Side-chain changes in a nanobody against a sulfur carrier protein

The surface covered by this nanobody lay across several strands and their adjoining loops, with hydrophobic side chains bordered by polar and charged ones. It belonged to the molybdopterin synthase sulfur carrier subunit of Candidatus Marsarchaeota.

Target sequence: MSVEVKGLGWLKNYLGEGKTIKINGRVKLIELITDLFNEKKEAISRIIKDGKISQSVIILLNGSDARLYNDAQTEITDGDQITIIPVVHGG

Starting nanobody: EVQLVESGGGLVQPGGSLTLSCAASGFTDGINIIAWYRQAPGKKRELVAYIENSGDTDYMKSVKGRFTISRDNAKNSVYLQMNSLRAEDTAVYYCAAFSRRLRVVYWGQGTLVTVSS

This is the structural model for those sequences.
Amino acid sequence: MSVEVKGLGWLKNYLGEGKTIKINGRVKLIELITDLFNEKKEAISRIIKDGKISQSVIILLNGSDARLYNDAQTEITDGDQITIIPVVHGG
Amino acid sequence: EVQLVESGGGLVQPGGSLTLSCAASGFTDGINIIAWYRQAPGKKRELVAYIENSGDTDYMKSVKGRFTISRDNAKNSVYLQMNSLRAEDTAVYYCAAFSRRLRVVYWGQGTLVTVSS
Repeated sequence: MSVEVKGLGWLKNYLGEGKTIKINGRVKLIELITDLFNEKKEAISRIIKDGKISQSVIILLNGSDARLYNDAQTEITDGDQITIIPVVHGG
Repeated sequence: EVQLVESGGGLVQPGGSLTLSCAASGFTDGINIIAWYRQAPGKKRELVAYIENSGDTDYMKSVKGRFTISRDNAKNSVYLQMNSLRAEDTAVYYCAAFSRRLRVVYWGQGTLVTVSS
């Protein structure tokens, strides 16, 4: 079982052209993000803040905003594609 | 709000080419990224390519070198040039526009690309 994760903007420095992550059954988005960035807190904190998706990014699950499901607790399953898009503040 | 209209889909033989167009209208201020997604039958939707306001582009691995995304800012349009098409490129292609300021994604209706003999 696996999922694909792509990132735009500064996230390319971490994800390159994208990453395929092996999963065992259902995992939560926050767990996937934490593992994917090798617990590097500076990167994770720009994506997940206070147990929720940071306002600094938009995360799409198969093209749909993950905030519309269960936010950072959204369950991720085999074949899902996640796209992380940085939000530019102030203009 | 933003409206997106895709066009250019159709039936093409393997090895052929198509150009998809995505015309954006409405309040396009604040749109930072325009992307192409595709969804093949029985598959989940996947990001194919995107272009940022800066001109930066990227592509999924399987289309890199075959597909080119470009933009005409005067027409608020984005194009996907698809060359060396393969059967696995068969899908409905969707244009998506990201407003980082409003934190929303706008979607088009999709255009079908069929690659078959």

All structures and binding outcomes here came from computational prediction, and none was measured. Numbering runs sequentially along each chain and follows no antibody scheme. Each trial changed the parent, meaning the best design so far, and was compared with it.

At the start, the binder's three variable loops, CDR1 to CDR3, all met the target. Its framework also took part, with Y37 and W107 against target G63, and K44 and K64 forming salt bridges to target D80 and E17.

Trial 1. Changing E to K at position 52 and R to Q at position 103 decreased predicted affinity. In the parent, E52 of CDR2 grazed target G9 and K12. R103 of CDR3 lay against target Q55 and V87 and made backbone-mediated hydrogen bonds with Q55 and R67. The variant could not be placed reliably, so its contacts were unknown.

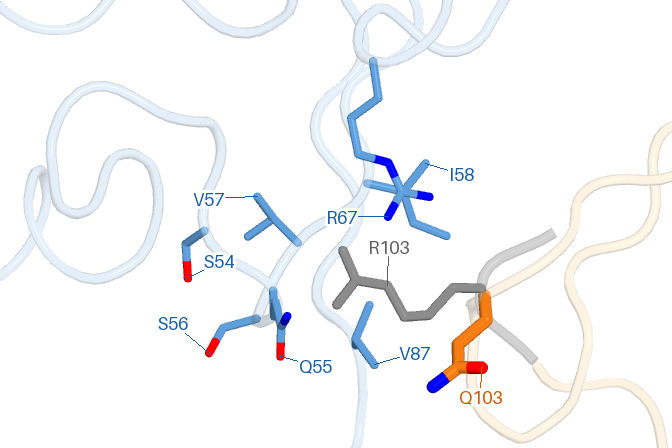
R to Q at position 103 on the parent's pose near target Q55, R67 and V87, with the old side chain gray, the new one orange and target residues blue. Throughout, dashed lines are the polar contacts of just the one model drawn; the description keeps to bonds found in a majority of the models.

Trial 2. With Y to W at position 59 and R to P at position 103, predicted affinity stayed about level, and the parent was kept. W59 in CDR2 lost a faint contact with target K6, while P103 settled against target D65, R67 and L68 in a shifted pose. This packing, and relief from having arginine near the positive R67, may have offset the lost hydrogen bonds.

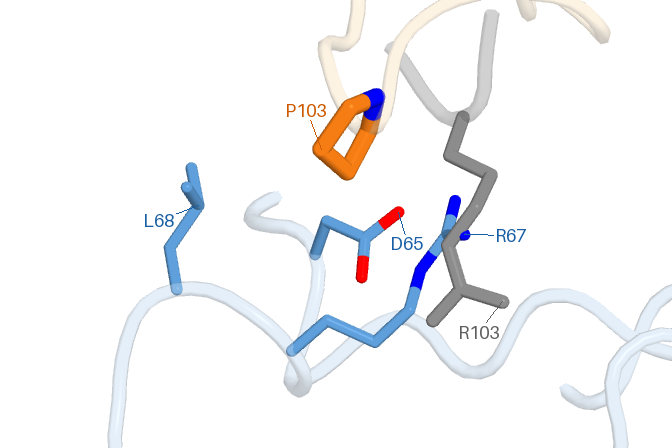
R to P at position 103, with the parent overlaid on the new pose beside target D65, R67 and L68.

Trial 3. E to W at position 52, paired with R to D at position 103, decreased predicted affinity. On charge alone, aspartate should have suited target R67, but it may have been too short to replace arginine's contacts with target Q55 and V87. No dependable pose emerged to test that idea.

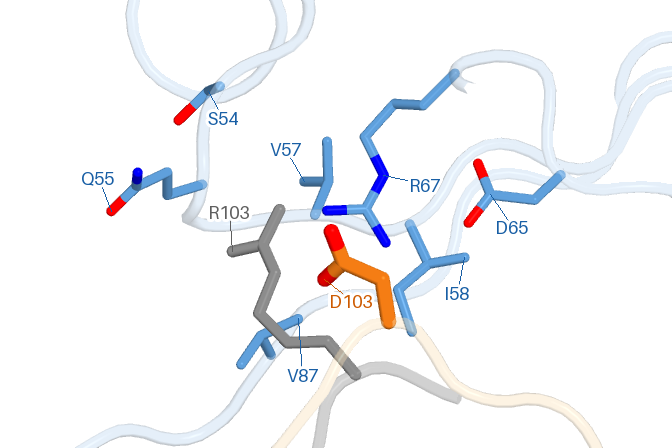
R to D at position 103 on the parent's pose, near target Q55, D65 and R67.

Trial 4. After D to Y at position 58 and V to W at position 105, predicted affinity decreased. D58 in CDR2 had only brushed target K12, and V105 in CDR3 had brushed target L60. Light contact need not mean room for an aromatic ring, although the variant's placement was too uncertain to show crowding.

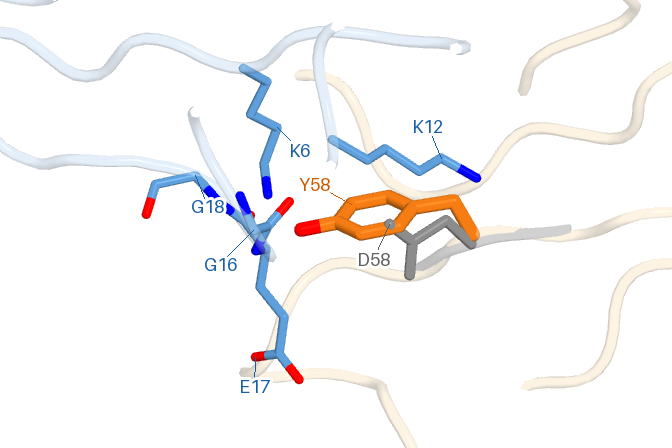
D to Y at position 58 on the parent's pose, near target K6, K12 and E17.

Trial 5. Two CDR3 changes, R to W at position 100 and R to Y at position 103, decreased predicted affinity. R100 had rested along target P86, V87 and V88. Rigid rings may have followed this surface less easily than flexible arginines, but the model gave no trustworthy arrangement.

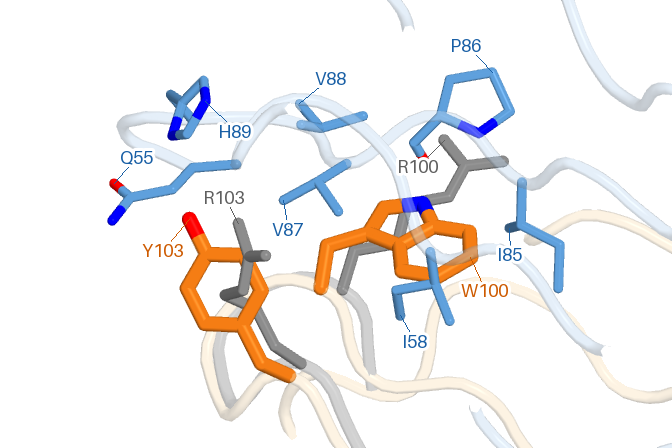
R to W at position 100 and R to Y at position 103 on the parent's pose, near target Q55, P86 and V87.

Trial 6. Made alone, R to Y at position 103 decreased predicted affinity and left the pose uncertain. Tyrosine was therefore enough to do harm. Perhaps it could neither reproduce arginine's hydrogen bond to the target's Q55 backbone nor settle as proline had.

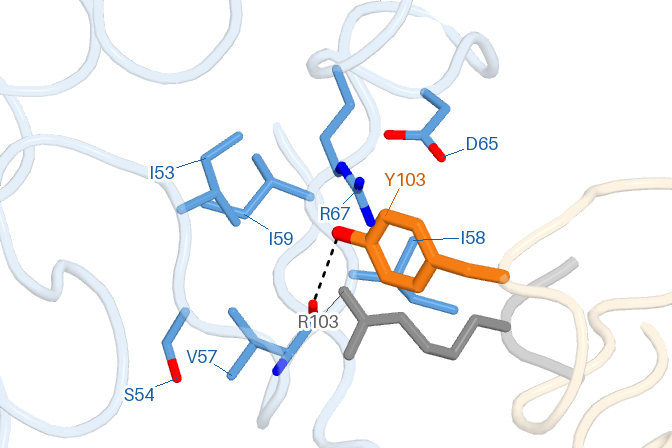
R to Y at position 103, with target V57, I58 and R67.

Trial 7. Y to N at position 50 and R to L at position 100 together increased predicted affinity, and the variant became the parent. In CDR2, N50 kept tyrosine's contact with target L8 but gave up its packing and hydrogen bond with target K12. L100 narrowed arginine's contacts to target V87, a plausible hydrophobic match. Binder E46 also met target Q81, while binder L47 lost its bond there. Neither change could be credited separately.

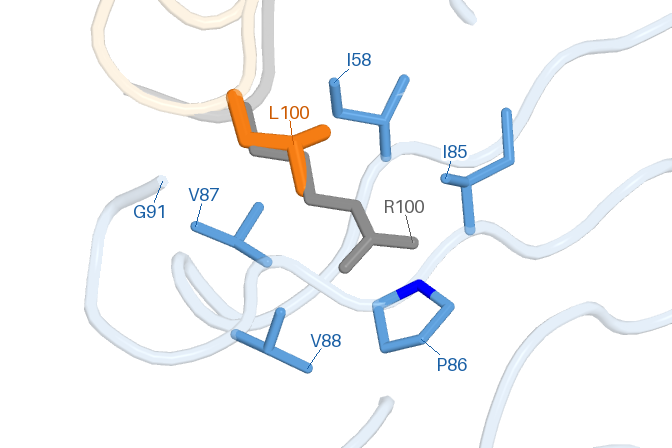
R to L at position 100, with target I85, P86, V87 and V88.

Trial 8. Combining L to V at position 100 with R to Y at position 103 brought a large decrease in predicted affinity, and no clear binding pose. The shorter valine may have reached target V87 less well. Tyrosine, already unfavorable alone, replaced an arginine now bonded to the target backbone at Q55 and V57.

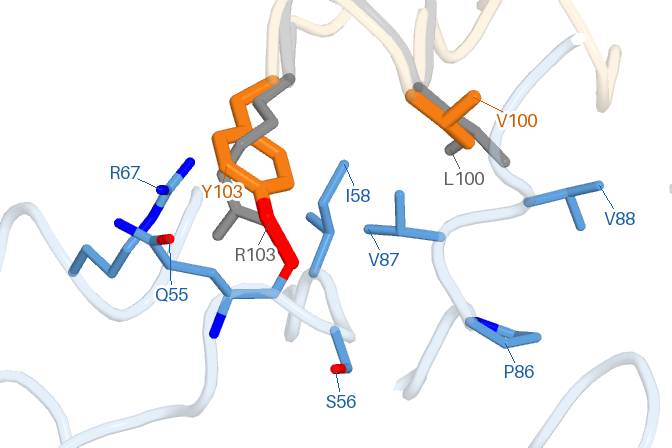
L to V at position 100 and R to Y at position 103, with target Q55, R67 and V87.

Trial 9. With I to M at position 33 and N to V at position 50, predicted affinity increased, and both were carried forward. I33 in CDR1 had only skimmed target L8 and I85, whereas the longer methionine packed against both. V50 kept the L8 contact with a nonpolar side chain, and binder Y37 regained target G63. Together the changes probably covered the hydrophobic patch better.

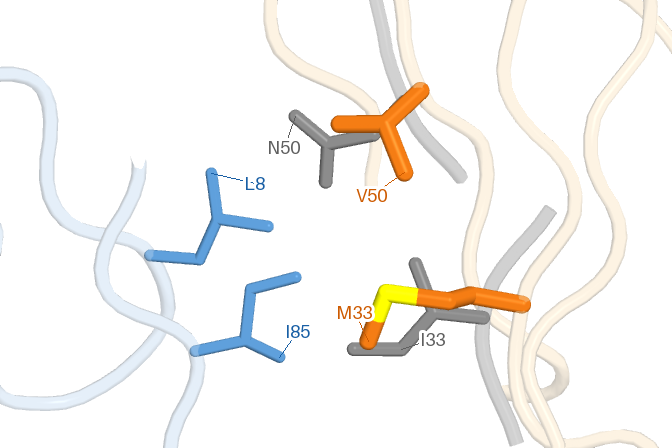
I to M at position 33 and N to V at position 50, with target L8 and I85.

Trial 10. In CDR2, T to Y at position 57 and Y to V at position 59 sharply decreased predicted affinity. T57 had scarcely reached target K12, and Y59 had bonded to target K6 through its backbone. Valine could in principle make that bond too, so with no reliable new pose, the contacts left the loss unexplained.

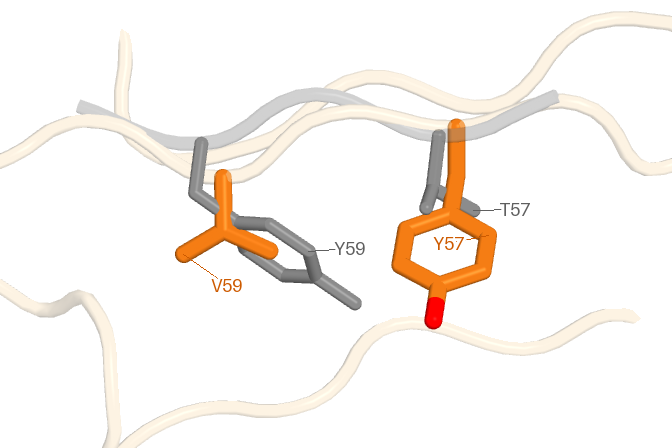
T to Y at position 57 and Y to V at position 59, overlaid on the parent's pose.

Trial 11. When T to V at position 57 accompanied R to Y at position 103, predicted affinity decreased greatly and the pose became doubtful. Valine preserved threonine's shape at a marginal contact. The likelier cause was losing R103, which had packed against target Q55 and I58 and bonded to the target backbone.

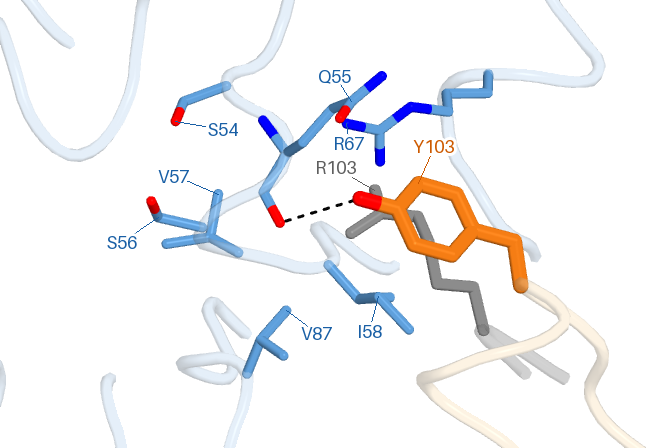
R to Y at position 103, with target Q55, V57 and I58.

Trial 12. V to W at position 50 and Y to Q at position 59 produced a steep decrease in predicted affinity. Tryptophan may have been too bulky where valine met target L8, or glutamine may have disturbed the backbone bond to target K6. The variant had no settled pose to distinguish these explanations.

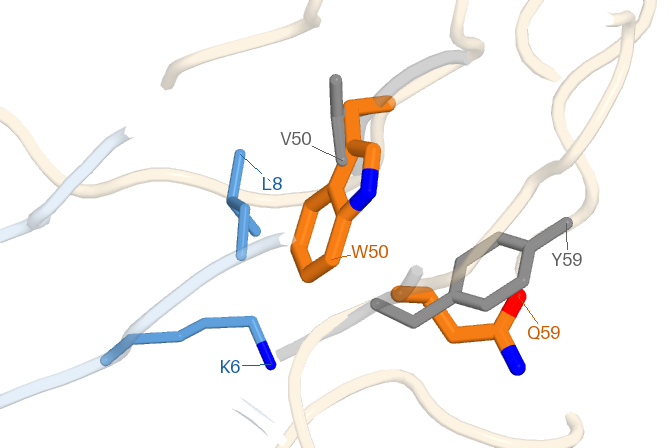
V to W at position 50 and Y to Q at position 59 on the parent's pose, beside target K6 and L8.

Trial 13. A single CDR3 change, F to I at position 98, greatly increased predicted affinity and gave the new parent. Phenylalanine had pressed against target L60 and I85, which isoleucine hardly touched. In the framework, however, K44 gained packing with target D80 and R45 with target N62, while L47 traded contact with target K6 for a backbone hydrogen bond to Q81. Removing the ring may have let the framework sit better.

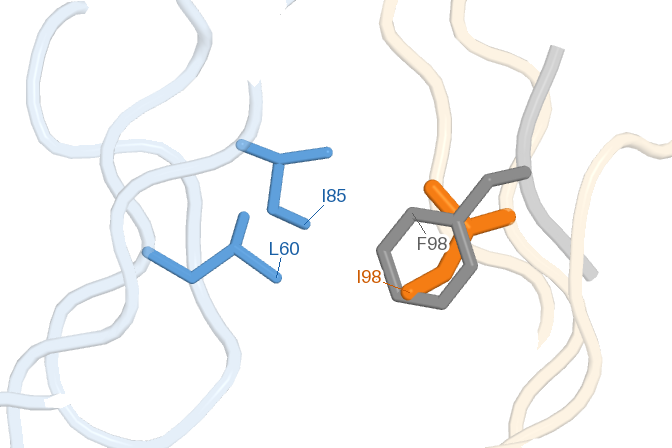
F to I at position 98, with target L60 and I85.

Trial 14. Changing N to Y at position 32 and M to Y at position 33 decreased predicted affinity. Position 32 made no lasting contact before or after, and Y33 still lay against target L8 and I85. Yet the framework contacts gained in trial 13 disappeared, suggesting that bulk in CDR1 disturbed the binder's seating.

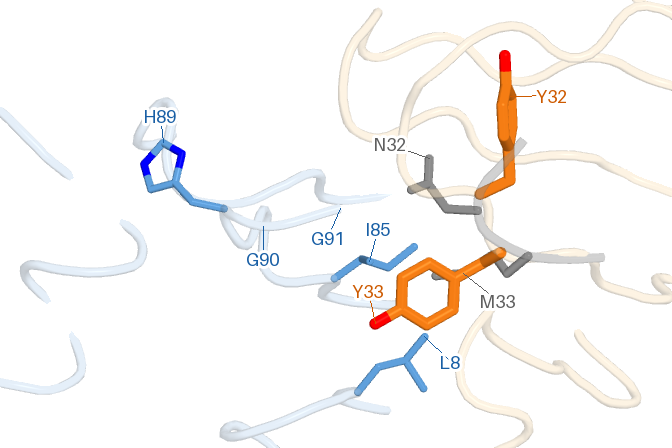
N to Y at position 32 and M to Y at position 33, with target L8, I85 and H89.

Trial 15. Following Y to F at position 59 and R to G at position 103, predicted affinity decreased sharply, with no credible pose. Phenylalanine removed only a hydroxyl. Glycine removed a whole side chain that had lain against target I58 and R67 and may have loosened CDR3, though the two changes were not tested apart.

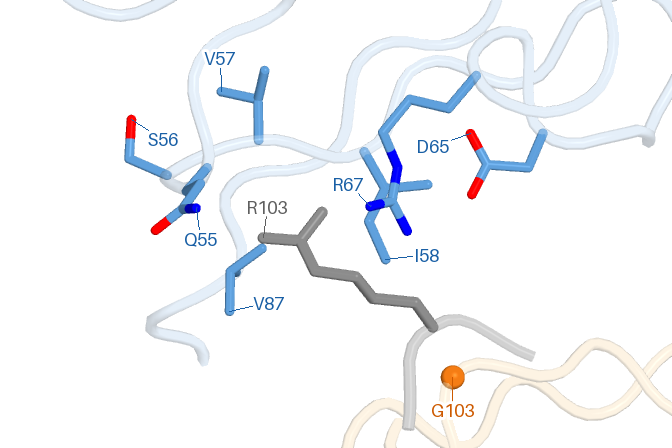
R to G at position 103 on the parent's pose, near target V57, I58 and R67.

Trial 16. On its own, E to T at position 52 caused a large decrease in predicted affinity. In this parent, E52 formed a hydrogen bond with target H89, whereas the shorter, neutral threonine found no stable partner. Binder R45 and L47 also lost their contacts with target N62 and Q81, so glutamate probably helped hold the wider pose.

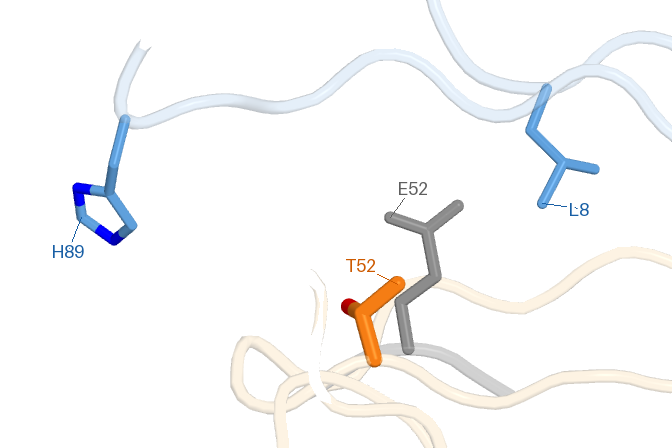
E to T at position 52, with target L8 and H89.

The best design overall came from trial 13, with predicted affinity far above the start and a confidently modelled interface. It carried I to M at position 33, Y to V at position 50, F to I at position 98 and R to L at position 100.

Final nanobody: EVQLVESGGGLVQPGGSLTLSCAASGFTDGINMIAWYRQAPGKKRELVAVIENSGDTDYMKSVKGRFTISRDNAKNSVYLQMNSLRAEDTAVYYCAAISLRLRVVYWGQGTLVTVSS

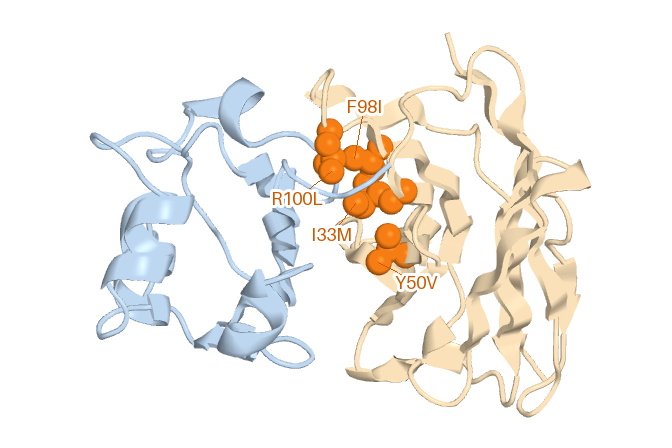
The whole final complex, with the target pale blue, the binder pale orange and side chains that differ from the start as orange spheres.

The predictions favored nonaromatic, hydrophobic side chains over the target's L8, L60, I85 and V87: methionine at binder position 33, valine at 50, isoleucine at 98 and leucine at 100. Only the benefit of I98 was isolated.

Around that patch, they favored long polar side chains, with binder E52 reaching target H89 and binder R103 bonding to the target's V57 backbone despite the like charge nearby. The best design also kept salt bridges from binder D58 to target K6 and K12, from binder K44 to target D80, and from binder K64 to target E17. Framework residues Y37, R45, E46, L47 and W107 covered target N62, G63 and Q81.

The predictions disfavored shortening E52 to threonine and replacing R103, where only a proline variant held level. They also argued against added aromatic bulk, since no variant with a new ring improved on its parent. What they favored was moderate hydrophobic packing that left the surrounding polar and framework contacts in place.